# Side-chain substitutions in a minibinder for elongation factor 1-beta

The target was elongation factor 1-beta from Methanosphaerula palustris, or possibly one domain of it.

Target sequence: MGSVALILKVMPESPDVDLEALKAAMRAKVPSIQDIQEEPIGFGLKALKVMAVVSDQGGETDALEEALSSIEGVERAEIAELTLT

Starting sequence of the 88-residue helical binder: SSRRERLRREAARAVLDFVARGGRSERAMERFVRAFAALVVELELPGGSEELRRRREEELVERARELARLYPRGYVEAAMKLVEKAAQ

Predicted structure:
Amino acid sequence: MGSVALILKVMPESPDVDLEALKAAMRAKVPSIQDIQEEPIGFGLKALKVMAVVSDQGGETDALEEALSSIEGVERAEIAELTLT
Amino acid sequence: SSRRERLRREAARAVLDFVARGGRSERAMERFVRAFAALVVELELPGGSEELRRRREEELVERARELARLYPRGYVEAAMKLVEKAAQ
Repeated sequence: MGSVALILKVMPESPDVDLEALKAAMRAKVPSIQDIQEEPIGFGLKALKVMAVVSDQGGETDALEEALSSIEGVERAEIAELTLT
Repeated sequence: SSRRERLRREAARAVLDFVARGGRSERAMERFVRAFAALVVELELPGGSEELRRRREEELVERARELARLYPRGYVEAAMKLVEKAAQ
């Protein structure tokens, strides 16, 4: 019984994606999000750096990654860092 | 300038070729990445020395390869937007 702190990188489909609307959709779908920061990645693109805390039970981290990947306007979401807390 | 327009046309052709091959041709990806980097350098450093342009271009190529492999849809959209802006 413990928790995992995750940092995920969420990549919008294009520079035209409304990042504020995307952040709102992410928070609505994933209540465990603690913070979302914009990270410029070049070429007019920004990634969203998402911090979340979930249970260390099997599948919780994968489910969160899949949930973020499924949101309209997201090309890719992937776990970048993972720390037991 | 005519240099900017030539680079714009080259970048436009390269991105369309990359897309036409399903985004899976490594050769097309390399041409796209380099043509796009050259266009970006021309827009950023329109009076820069050849050495400065070459150095900046290599930096952009490395970043662009990463984006083209990991985030091809977003990167293609960003490239198309830049090509359109460069035509103005």

The site on the target combined strand residues, including Met11, Ile41, Leu45, Glu75, Arg76 and Glu78, with loops carrying Glu13 to Asp16 and Phe43. All structures and binding effects were predicted by computation, and none was measured. Each candidate was built from and compared with the current lead, the best design up to that point.

## 1. K81H

Lys81, in binder helix 4, formed a salt bridge with target Asp16. K81H left predicted affinity about as it was, and the starting design remained the current lead. Histidine lay against target Pro15 and Asp16 and hydrogen-bonded to the latter, perhaps offsetting the lost bridge.

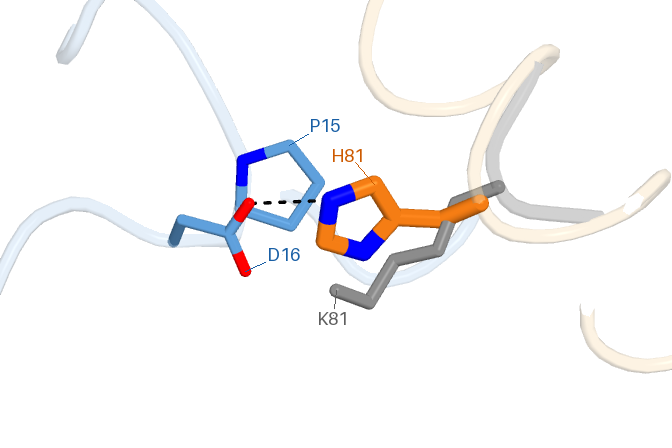
K81H is shown with the old side chain gray, the new one orange, and target Pro15 and Asp16 blue. Here and below, any dashes link polar atoms that lie close in one sampled model; the text counts only contacts that most of the models share.

## 2. Y71N

Tyr71, in a binder loop, rested on target Met11 and Arg76 and hydrogen-bonded to target Glu78. Under Y71N, predicted binding was worse, so tyrosine stayed. The complex could not be modelled reliably, but asparagine was probably too short to replace the ring's contacts.

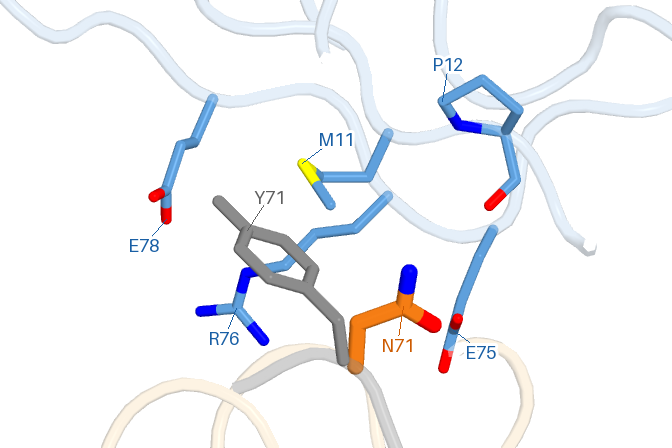
Y71N is overlaid on the earlier pose beside target Met11, Arg76 and Glu78.

## 3. L82I

Leu82, in binder helix 4, had no consistent contact with the target. Bearing L82I, the binder was predicted to bind more strongly and became the current lead. Ile82 reached target Phe43, as did binder Ala78, suggesting that branching nearer the backbone fitted better around the ring.

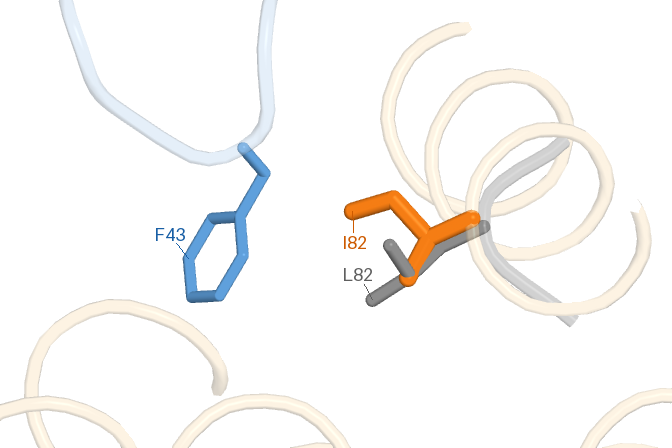
L82I is shown with target Phe43.

## 4. F36L

Phe36, in binder helix 2, lay against target Phe43. F36L improved predicted affinity and was carried forward. Leucine kept the contact, and its smaller, still hydrophobic side chain may have left the target ring more room.

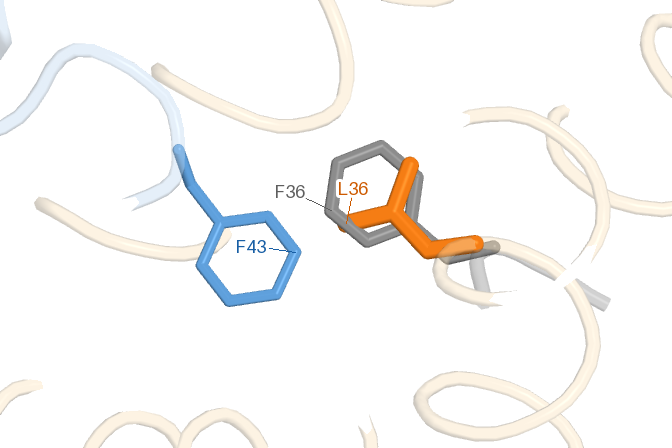
F36L is shown beside target Phe43.

## 5. L70V

Leu70, in binder helix 3, only grazed target Arg76. Under L70V, computed binding was worse, and leucine was retained. Valine made fuller contact with that arginine, so the contacts did not explain the loss.

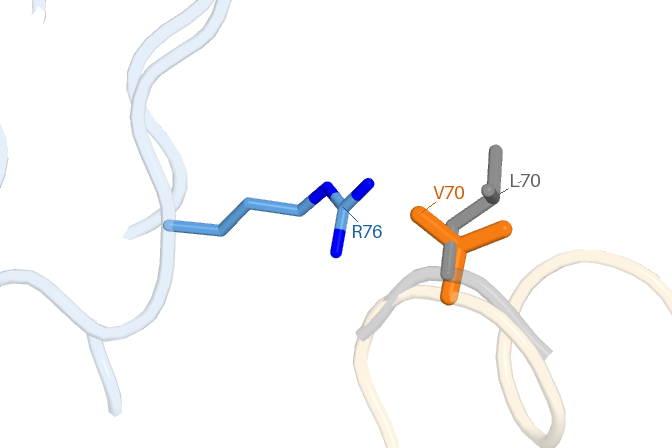
L70V is shown with target Arg76.

## 6. G74N/Y75R

In binder helix 4, the Gly74 backbone hydrogen-bonded to target Glu75 and to the backbone of target Glu13, while Tyr75 touched target Phe43. Bearing G74N/Y75R, the binder was predicted to bind far less strongly, and neither substitution was kept. No dependable model of the complex emerged. Asparagine may have crowded the backbone contact, or arginine may have brought charge into a nonpolar patch.

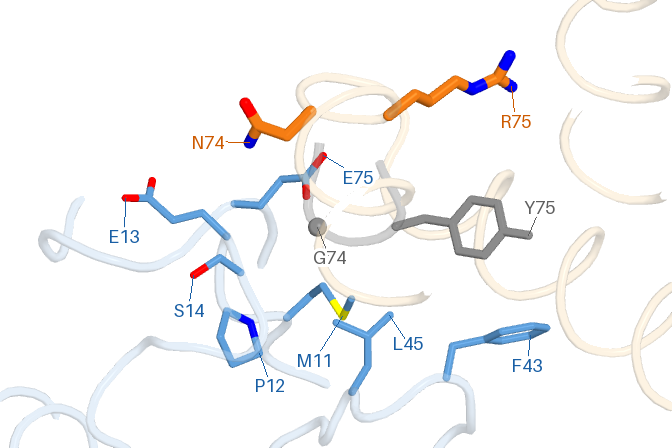
G74N/Y75R is overlaid on the earlier pose near target Glu13, Phe43 and Glu75.

## 7. R63L/G74A

Arg63, in binder helix 3, touched target Ile41 and Phe43 and hydrogen-bonded to that isoleucine's backbone. Binder Gly74 made its backbone bonds to target Glu13 and Glu75. R63L/G74A improved predicted affinity, and both substitutions entered the current lead.

Leu63 lost the hydrogen bond but kept the packing. Ala74 preserved the backbone bonds and added contact with target Met11, Glu13 and Leu45, while binder Tyr75 lost touch with target Phe43. Better nonpolar packing was a plausible cause, although neither substitution could be credited alone.

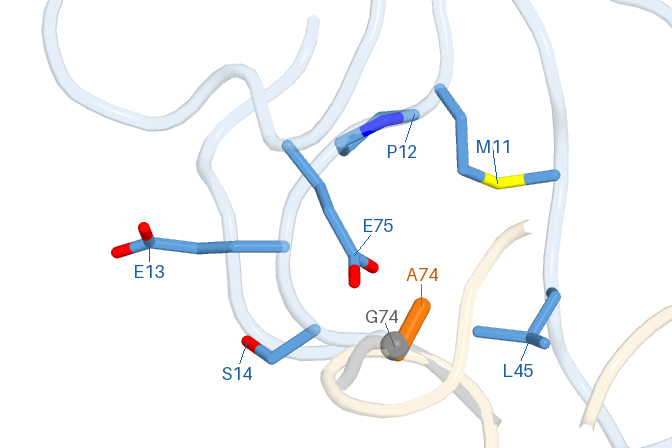
G74A is shown with target Met11, Glu13, Leu45 and Glu75.

## 8. L63F/I82V

Binder Leu63 contacted target Ile41 and Phe43, and binder Ile82 met the same ring. Under L63F/I82V, predicted binding was far worse, and the pair was dropped. Phe63 kept both partners, but Val82 had no stable contact. Binder Tyr75 regained target Phe43, while binder Ala78 lost target Pro15. Extra bulk at 63, shorter reach at 82, or both may have distorted the fit.

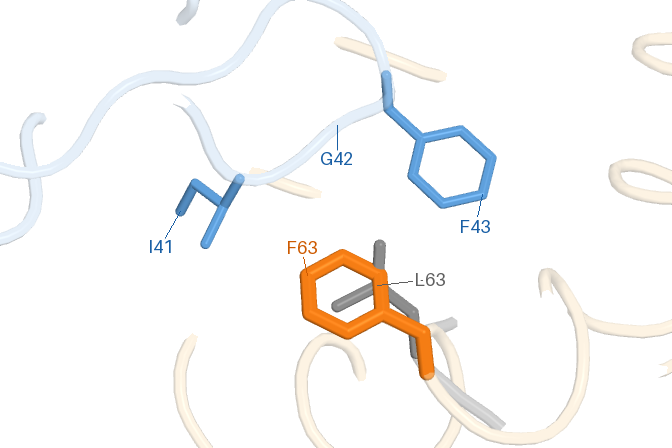
L63F is shown with target Ile41, Gly42 and Phe43.

## 9. K81I

Binder Lys81 still paired with target Asp16. Bearing K81I, the binder had about the same predicted binding strength, so lysine stayed. Isoleucine traded the salt bridge for contact with target Pro15. Together with K81H, this suggested that the charge pair was replaceable.

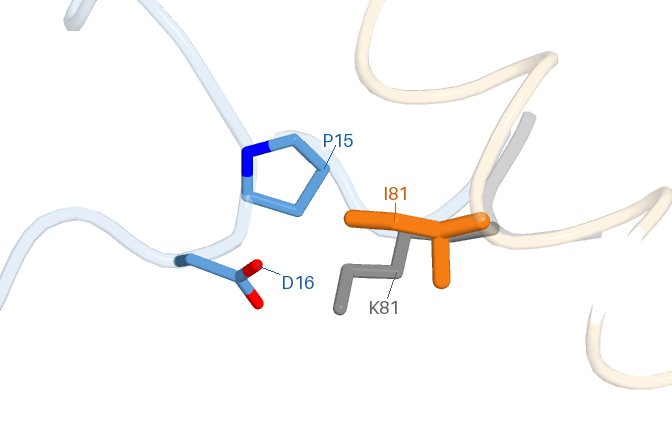
K81I is shown beside target Pro15 and Asp16.

## 10. A74Y

Binder Ala74 nestled among target Met11, Glu13 and Leu45, with backbone bonds to target Glu13 and Glu75. A74Y greatly weakened predicted affinity and was rejected. The candidate could not be placed on the target with confidence. A position that accepted glycine or alanine probably had no space for an aromatic ring.

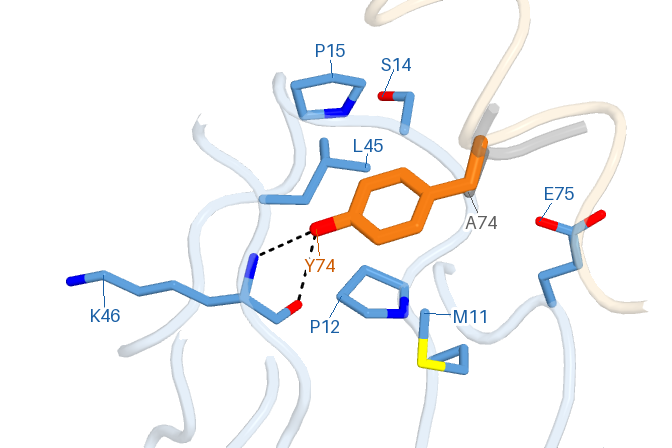
A74Y is shown with target Met11, Pro15, Leu45 and Glu75.

## 11. A64L

Ala64, in binder helix 3, touched target Phe43. Under A64L, modelled binding was far worse, and alanine was kept. Leu64 still met the ring, but binder Leu36 no longer did, suggesting that the larger side chain obstructed the pocket.

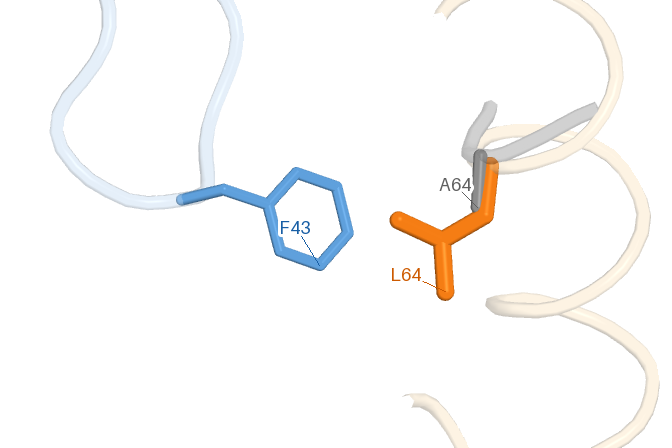
A64L is shown with target Phe43.

## 12. L60Y

Leu60, in binder helix 3, also bordered target Phe43. Bearing L60Y, the binder was expected to bind about as strongly as before, and the current lead stood. Tyrosine maintained the contact, so this position apparently had more room than position 64.

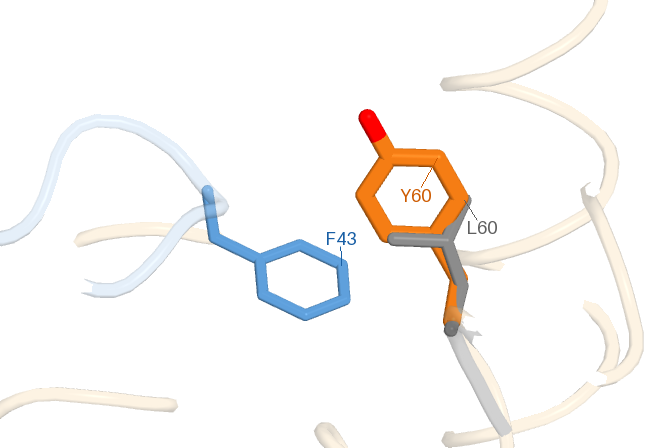
L60Y is shown beside target Phe43.

## 13. Y75L

In the current lead, binder Tyr75 only brushed target Leu45. Y75L improved predicted affinity and was adopted. Leu75 packed against target Phe43, probably because a compact nonpolar side chain fitted this version of the pocket more easily than tyrosine did.

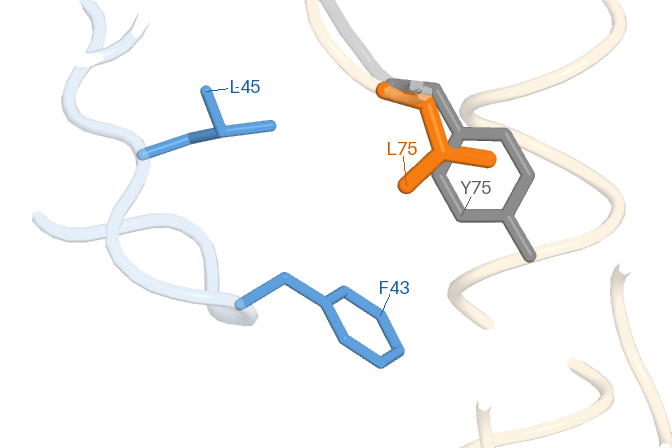
Y75L is shown with target Phe43 and Leu45.

## 14. A78L

Ala78, in binder helix 4, sat against target Pro15, Phe43 and Leu45. Under A78L, predicted binding was far worse, so alanine remained.

Leucine kept those partners, and binder Leu63 and Tyr71 gained target Gly42 and Ile41, respectively. However, binder Leu75 and Ile82 lost target Phe43, and binder Ala74 no longer packed against target Glu13. The added bulk probably wedged helix 4 out of position.

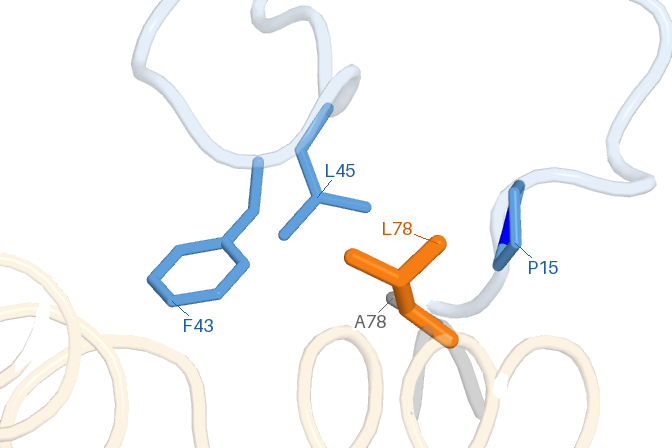
A78L is shown with target Pro15, Phe43 and Leu45.

## 15. R73P/A78G

Arg73, in binder helix 4, lay against target Glu13 and Glu75, making a salt bridge to the first and a backbone hydrogen bond to the second. Binder Ala78 touched target Pro15, Phe43 and Leu45. Bearing R73P/A78G, the binder was predicted to bind much less strongly and was set aside.

Its placement on the target was uncertain. Proline lacks a backbone amide hydrogen to donate, and glycine removes a methyl group and tends to destabilize helices, so either could have contributed.

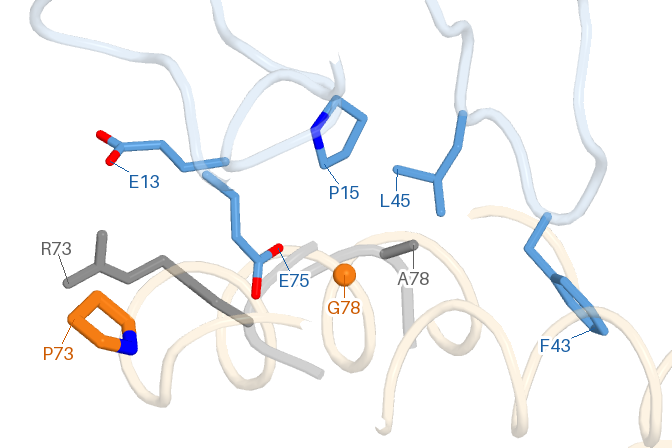
R73P/A78G is overlaid on the earlier pose near target Glu13, Pro15, Phe43, Leu45 and Glu75.

## 16. P72N/R73A

Pro72, at the start of binder helix 4, made marginal contact with target Glu75, while binder Arg73 engaged both that residue and target Glu13. P72N/R73A weakened predicted affinity and was not kept. Both new residues made backbone hydrogen bonds to target Glu75, and Ala73 still rested against it, but position 73 lost its contact and salt bridge with target Glu13. That loss, or the removal of proline's rigidity, may have been responsible.

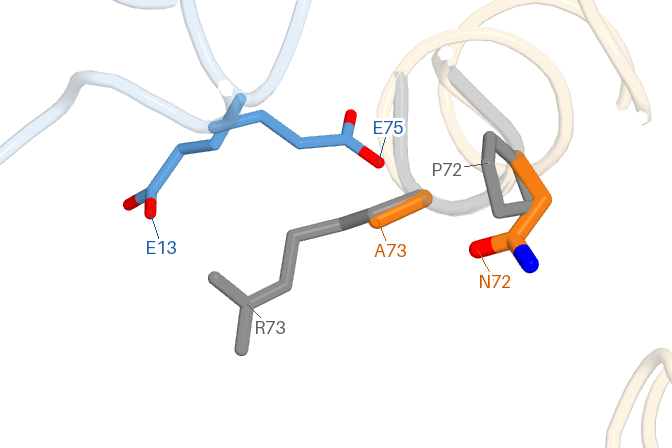
P72N/R73A is shown with target Glu13 and Glu75.

## The final design and the target's preferences

The best design was candidate 13, carrying F36L/R63L/G74A/Y75L/L82I. It was predicted to bind far better than the starting design, and its interface was modelled with confidence.

Final sequence: SSRRERLRREAARAVLDFVARGGRSERAMERFVRALAALVVELELPGGSEELRRRREEELVELARELARLYPRALVEAAMKIVEKAAQ

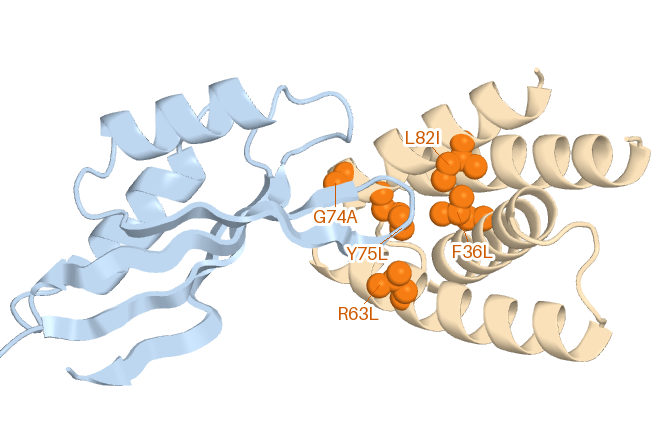
The final complex is shown with the target pale blue, the binder pale orange, and side chains that differ from the start as orange spheres.

The predictions favored a closely fitted hydrophobic pocket around target Phe43, formed by binder Leu36, Val40, Leu60, Leu63, Ala64, Leu67, Leu75, Ala78 and Ile82. Shape appeared to matter more than bulk: leucine was preferred to the original aromatic residues at 36 and 75, isoleucine to leucine at 82, and alanine to leucine at 64 and 78.

Beside the pocket, the predictions favored a small residue at binder position 74, whose backbone bonded to target Glu13 and Glu75. They also favored keeping binder Leu70, Tyr71 against target Met11 and Arg76, and the binder's Pro72 and Arg73 pair with its salt bridge to target Glu13. Binder positions 60 and 81 tolerated the alternatives tried. The clearest changes to avoid, by these predictions, were large side chains at 64, 74 and 78, along with G74N/Y75R, L63F/I82V and R73P/A78G, which were assessed only as pairs.